# Side-chain edits at a nanobody interface with glucose transporter subunit EIIB

The target is the glucose PTS transporter subunit EIIB from Lactobacillales.

Target sequence: TEYTDREVQYKKTGGYDAPGILAALGGQENIQAIDNCITRLRLVLADANKVDDDKLKQLGALGVVHLDAQNVQVIIGTKVTTVRNQLEMILG

Starting nanobody, numbered sequentially along the chain: QVQLQESGGGLVQAGGSLRLSCAGSGRLSDNYEVAWFRQAPGKEREFVSSIDLKRGQRVYRDSVKGRFTIARDNAANAVYLQMNSLKPEDTAVYYCAAEDWSERAAYWGQGTQVTVSS

Predicted complex (target, then binder):
């Protein structure tokens, strides 16, 4: 429905759709480790080929850097700590 | 521990250029990410650009891409932001920030004013 579509697009004030970002990273089971720096998430993934770069950018990512088959950086910008914390809450 | 100092701000006419510099008092090793942010009065601070010093990999917000360039100056232990084709909407206080990937502490400069007149 319309409600679900609007929830996926959290770009209006620098907010991010953490569940959508997680899905674009290949889902919860694909995440082995996550941390961040000043603007970037640093992810260790089971399979970096599952990352949907275009969807991440649609969800507000400023860039996606594939370092190798397991290591990916996602540039979030100002809200990186907020996004990291929201992802960690979902990952438990 | 690193202290950051921005310089190069000022008043410039639209279409003009400025170069901002972010100099570190301590060594900015390859393990740092350095980023520029800006904040206009009454607005939230927003991302402008970043560079991963180990790989030289650069990212820009869409509205400045093609106009701004971030780069490292090893000789000066600094990172600069070359700003070309400036517009009035680029008017803001520009902040430099840095964080080492192995540390959980970010370092911020005090900011430098950039004013672009029409």
């Amino acid at each position: 429905t319309e409600y679900t579509d609007r929830e996926v697009q959290y770009k209006k004030t620098g907010g991010y759709d953490a569940p959508g970002i997680l899905a674009a990273l290949g889902g919860q089971e694909n995440i082995q480790a996550i941390d961040n720096c000043i603007t970037r998430l640093r992810l260790v993934l089971a399979d970096a080929n599952k990352v949907d770069d275009d969807k991440l950018k649609q969800l507000g990512a400023l860039g996606v850097v594939h370092l190798d088959a397991q290591n990916v950086q996602v540039i979030i910008g100002t809200k990186v700590t907020t996004v990291r914390n929201q992802l960690e809450m979902i990952l438990g | 521990q690193v202290q950051l100092q921005e310089s190069g701000g000022g008043l410039v006419q639209a279409g003009g250029s400025l170069r901002l510099s972010c100099a570190g008092s301590g060594r900015l090793s390859d393990n740092y990410e350095v980023a520029w942010f800006r904040q206009a009065p009454g607005k939230e601070r927003e991302f402008v650009s970043s560079i991963d010093l180990k790989r030289g990999q650069r990212v820009y917000r869409d509205s400045v891409k093609g106009r701004f360039t971030i780069a490292r100056d090893n000789a000066a232990n600094a990172v600069y932001l070359q700003m070309n084709s400036l517009k009035p909407e680029d008017t803001a206080v520009y902040y430099c920030a840095a964080e080492d990937w192995s540390e959980r502490a970010a370092y911020w400069g005090q900011g430098t004013q950039v004013t672009v007149s029409s």

All structures and outcomes described here come from computation rather than experiment.

## The contacts around target C37 and R40

The first candidate combines the binder edits S50Y, V59M and W101E, and ranks far lower than the starting design. Originally, S50 hydrogen-bonds to target R40, V59 rests on target I75, and W101 lies against target N36, C37, R40 and R42. The candidate cannot be placed reliably on the target. Crowding at position 50 or loss of the broad tryptophan ring could be responsible, but the edits cannot be separated.

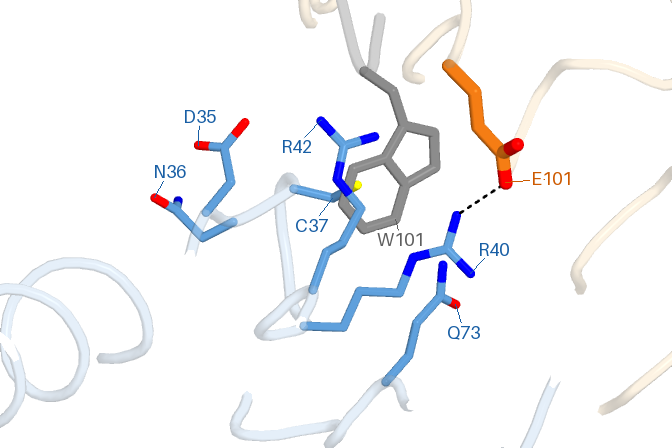
W101E near target N36, C37, R40 and R42, with the old side chain gray, the new one orange and target residues blue. These views use one predicted model apiece and draw its polar contacts as dashes; the text goes by what most predictions agree on, which may be fewer bonds.

E33Y, alone in CDR1, also brings a large predicted loss. Binder E33 fits against the target loop from C37 to R40, hydrogen-bonding to the backbone of I38 and T39 and to the T39 side chain, and forming a salt bridge with R40. Tyrosine yields no dependable pose, probably because a neutral ring cannot replace the carboxylate in this polar network.

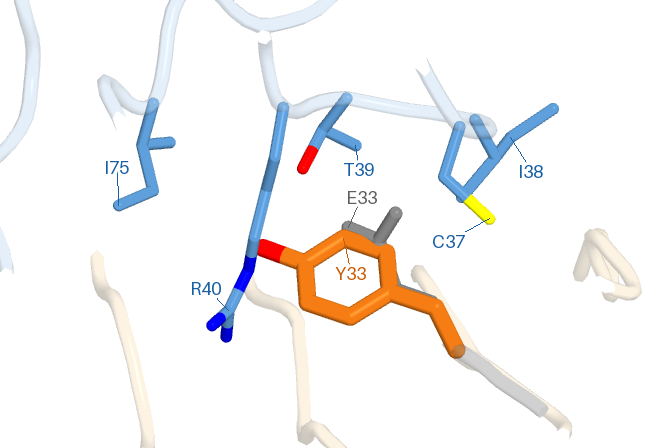
E33Y superposed on the earlier pose, beside target C37, I38, T39 and R40.

With E99M and D100N in CDR3, the design ranks higher and becomes the incumbent. Binder E99 touches target C37 and hydrogen-bonds to the backbone of I38; methionine gives up that bond but lies against both residues. Position 100 only grazes target C37 before and after. Nonpolar packing may suit this spot, although the pair also removes negative charge, and neither edit is tested alone.

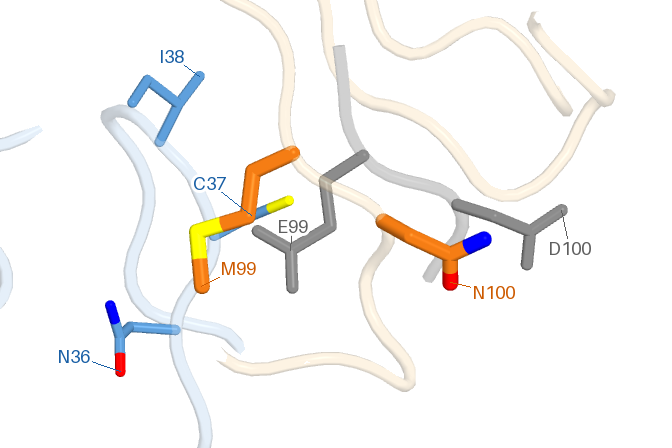
E99M and D100N beside target N36, C37 and I38.

When E33Y is repeated on this new incumbent, it again ranks far worse. The glutamate's hydrogen bonds and its salt bridge to target R40 are forfeited, and no credible pose emerges. The revised CDR3 evidently does not compensate.

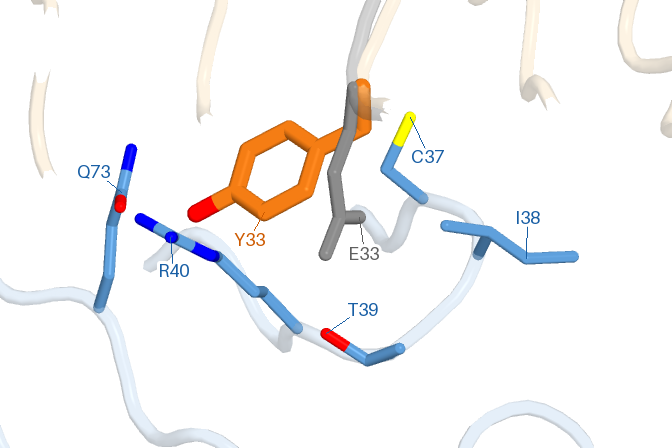
E33Y overlaid on the incumbent's pose, near target I38, T39 and R40.

## CDR2 and its neighboring loops

V59L produces a predicted loss. Leucine meets target I75 just as valine does, but other contacts shift: binder W101 gains a backbone hydrogen bond to target R42, while binder Q57 loses its backbone bond to target R40. The longer side chain may nudge CDR2 out of its preferred position.

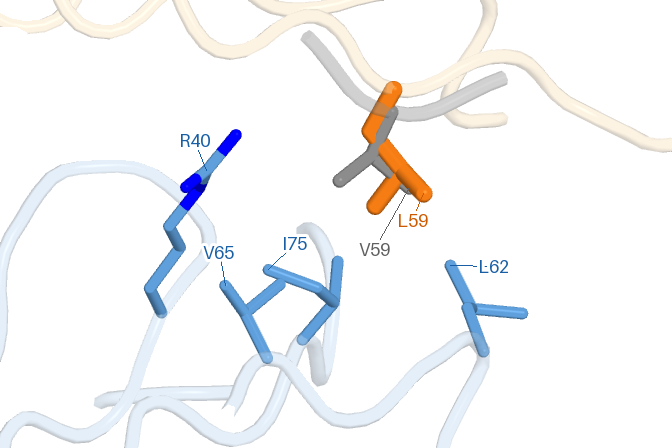
V59L among target R40, L62, V65 and I75.

The candidate carrying R104K in CDR3 ranks better and takes over as incumbent. Binder R104 sits close to target R84, a pairing of like charges, whereas lysine makes no lasting contact with the target. Since lysine is also positive, the likely benefit is that its charge stays clear of that arginine.

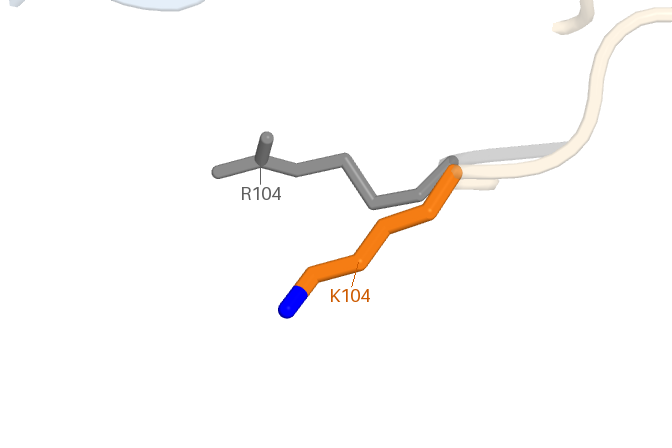
R104K with the old binder superposed on the new pose, and no target residue close enough to draw.

Together, E33M and W101Y rank far lower. Methionine cannot reproduce the polar bonds of E33 to target I38, T39 and R40, and tyrosine offers a smaller ring where W101 covers target N36, C37 and R42. The model settles on no trustworthy arrangement. Losing the glutamate could suffice, so tyrosine at 101 cannot be judged separately.

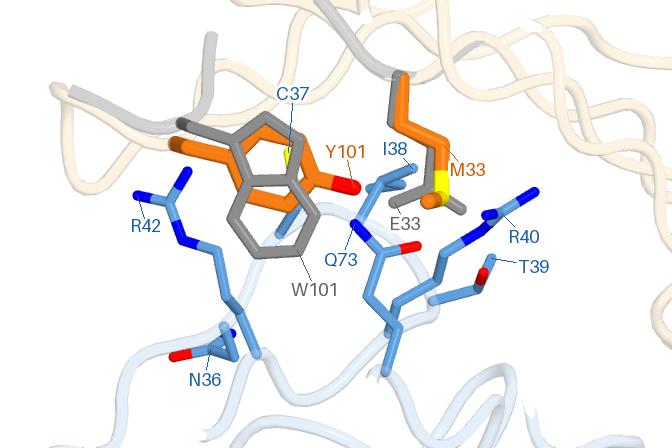
W101Y and E33M overlaid on the earlier pose, near target C37, T39, R40 and R42.

S50G ranks worse than the incumbent. Without the serine hydroxyl, a hydrogen bond to target R40 dwindles to a faint contact, and nearby binder D52 also loses its hydrogen bond to target Q73. The serine thus appears both to engage the arginine and to steady this part of CDR2.

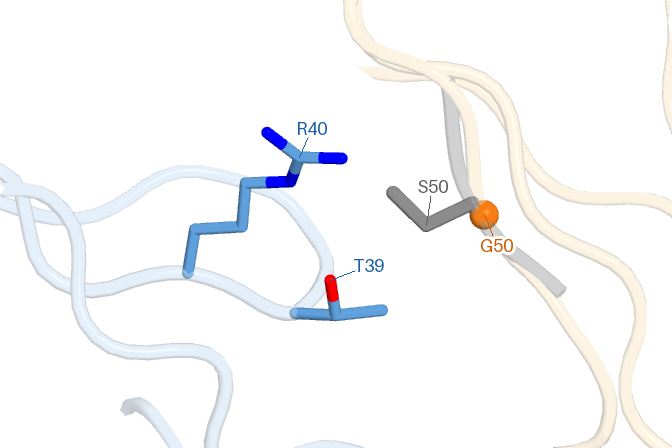
S50G next to target T39 and R40.

A large predicted loss follows from A35L, I51V and D52S. In the incumbent, binder A35 lightly brushes target I38 and T39, I51 brushes target R40, and D52 bonds to target Q73. The candidate's placement is uncertain. Leucine may be too bulky beside the target loop, or serine too short to reach Q73, but no cause is isolated.

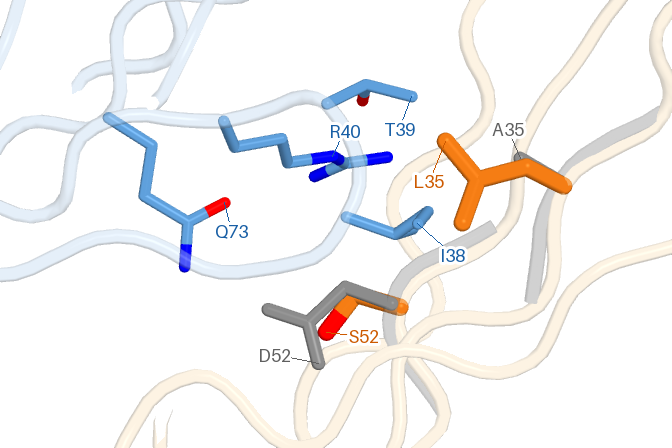
A35L and D52S superposed on the earlier pose, with target I38, T39, R40 and Q73.

The combination of E33K, I51Q and A106T likewise ranks far lower, without a reliable pose. Binder I51 and A106 have only marginal contact, with target R40 and I38 respectively. The charge reversal is the likeliest explanation, since it puts a positive group where E33 pairs with target R40, though the other edits may contribute.

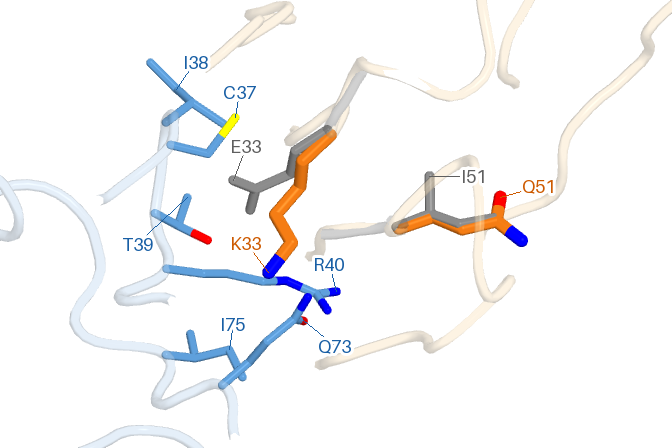
E33K and I51Q overlaid on the earlier pose, near target I38, T39, R40 and Q73.

## The CDR2 segment beside target V65 and L67

R58A gives a predicted gain and is carried forward. Both the binder's arginine and the alanine replacing it only skim target R40, so the contacts do not explain the result. Removing positive charge near that arginine is one possible reason.

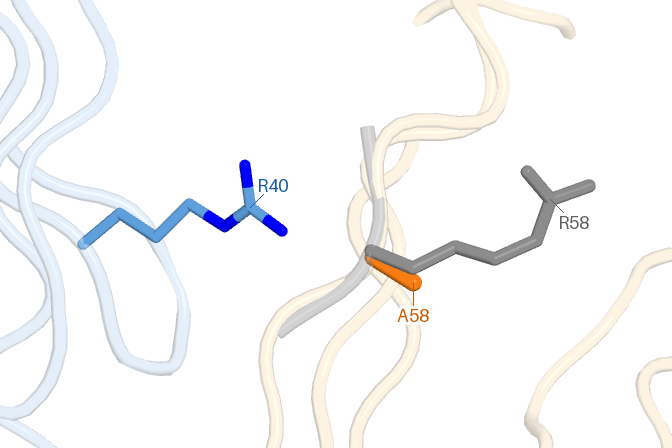
R58A alongside target R40.

The next candidate, with K54R, R55Y and Q57T, ranks higher and becomes the incumbent. Binder position 54 has no steady partner in either form. Tyrosine takes over the arginine's contact with target L67, while threonine preserves the glutamine's backbone and side-chain hydrogen bonds to target R40 and its contact with V65. An aromatic ring may complement leucine better, and threonine is less flexible than glutamine, but the credit belongs to the set.

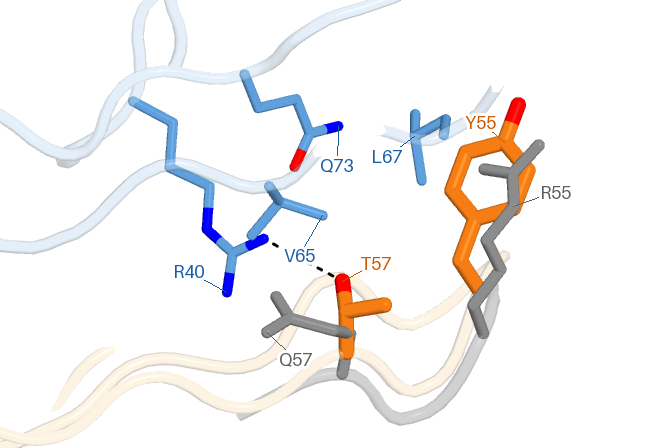
Q57T and R55Y facing target R40, V65, L67 and Q73.

T57S leaves the ranking essentially unchanged, and the incumbent keeps threonine. Serine retains the hydrogen bonds to target R40 but, lacking the methyl group, loses contact with target V65. The polar bonds therefore seem to matter more here than that small nonpolar contact.

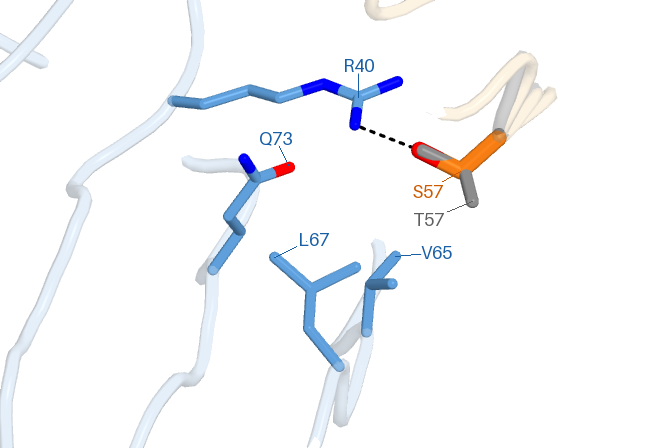
T57S near target R40, V65 and L67.

## The loops flanking target I38 and R40

D52Q, A97G and N100W together rank far worse. They alter the binder's hydrogen-bond partner for target Q73, remove a methyl group that meets target I38, and put a large ring where asparagine only grazes target C37. No convincing complex is predicted, and any of these changes could be the cause.

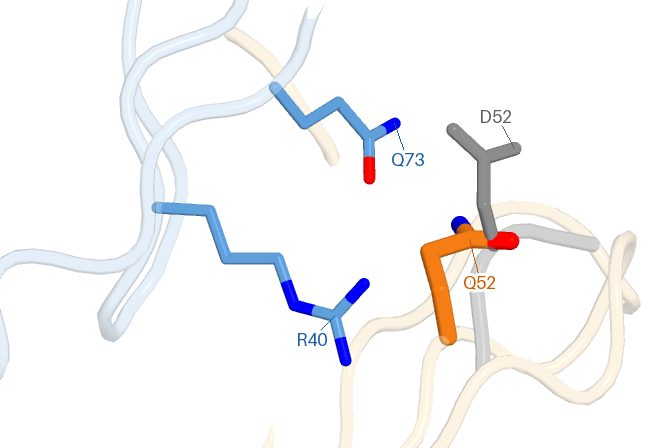
D52Q beside target R40 and Q73.

For S50K with A58S, the predicted loss is again large. Binder S50 now bonds to target R40 through both backbone and side chain, whereas A58 hardly reaches it. The candidate has no well-defined pose, plausibly because a long, positive lysine both crowds and repels the arginine, although A58S is not tested separately.

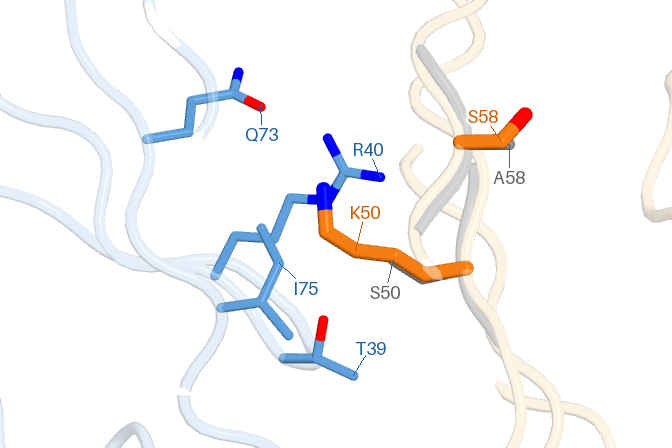
S50K and A58S superposed on the earlier pose, with target T39, R40, Q73 and I75.

The single edit M99I ranks far below the incumbent. Methionine fits against target C37 and I38, but with isoleucine the binder can no longer be positioned with confidence. Hydrophobicity alone is apparently insufficient. Methionine and the original glutamate are both long and unbranched near the backbone, a shape this site may require.

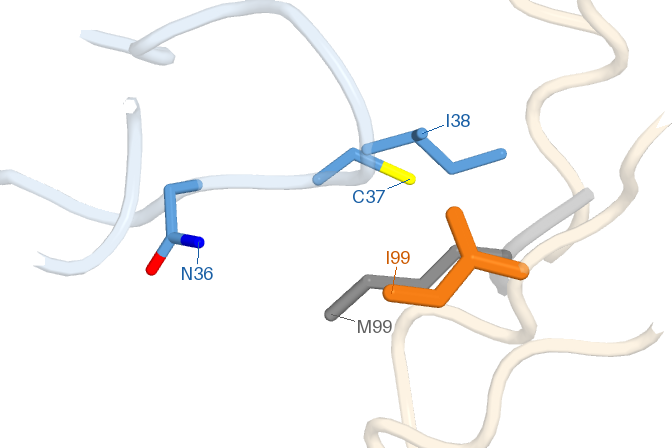
M99I next to target N36, C37 and I38.

With S29T and Y32F in CDR1, the candidate ranks about level with the incumbent, which stays. Neither binder position engages the target consistently before or after, which fits the neutral result of these conservative edits.

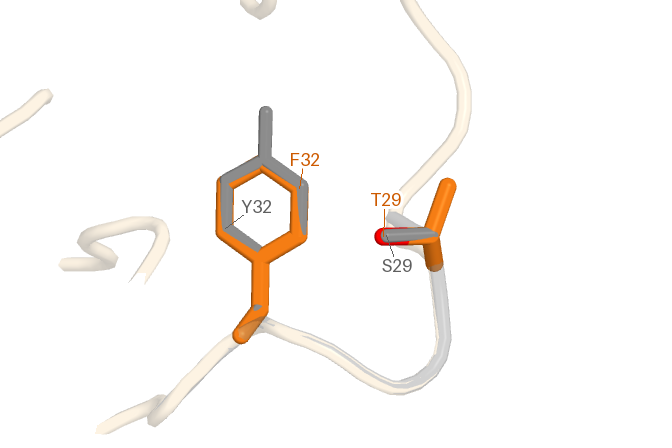
S29T and Y32F with the old binder superposed on the new pose, and no target residue within drawing range.

S50V paired with Y55H ranks far lower and gives no dependable pose. Valine lacks the hydroxyl that bonds to target R40, and histidine offers target L67 a smaller, more polar ring. Their effects are not separated, but the result agrees with the loss seen when glycine alone replaces binder S50.

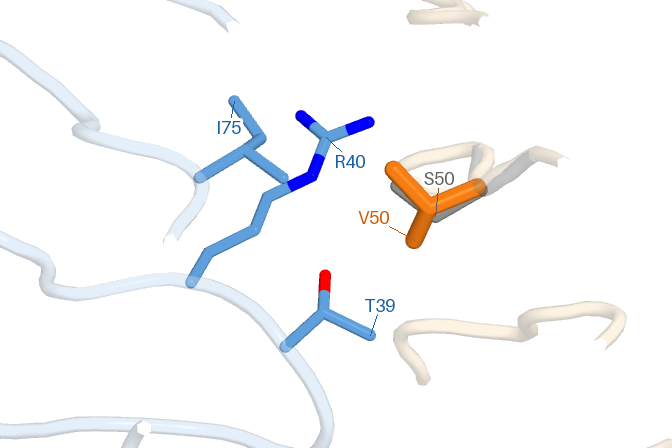
S50V overlaid on the earlier pose, near target T39, R40 and I75.

## The interface as a whole

The best design carries K54R, R55Y, Q57T, R58A, E99M, D100N and R104K. It ranks far higher than the starting nanobody, and its interface is predicted with confidence.

Final sequence: QVQLQESGGGLVQAGGSLRLSCAGSGRLSDNYEVAWFRQAPGKEREFVSSIDLRYGTAVYRDSVKGRFTIARDNAANAVYLQMNSLKPEDTAVYYCAAMNWSEKAAYWGQGTQVTVSS

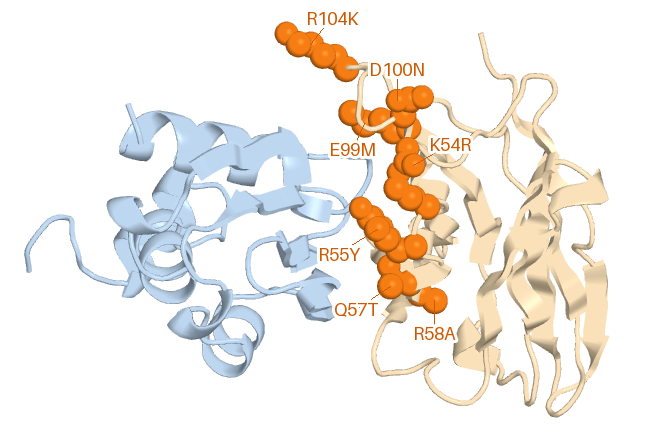
The final complex, with the target pale blue, the binder pale orange and side chains that differ from the start as orange spheres.

The predictions favor a binder organized around the target's C37–T39 loop and the adjoining R40. Its polar core is glutamate at binder position 33, serine at 50, and a hydrogen-bonding residue at 57, where threonine and serine rank alike. Binder D52 adds a bond to target Q73, though it is never edited alone.

Nonpolar contacts surround this core. On the binder, the favored design has flexible methionine at 99 against target C37 and I38, tryptophan at 101 across target D35–C37, R40 and R42, tyrosine at 55 on target L67, and valine rather than leucine at 59 on target I75. Binder A97 and framework residues F37 and W108 also meet target I38, while framework F47 meets target T39, L62 and I75; the framework contacts remain untested.

The predictions argue against replacing binder E33 or S50, against isoleucine at 99, and against arginine at 58 or 104, where it lies near target R40 and R84 respectively.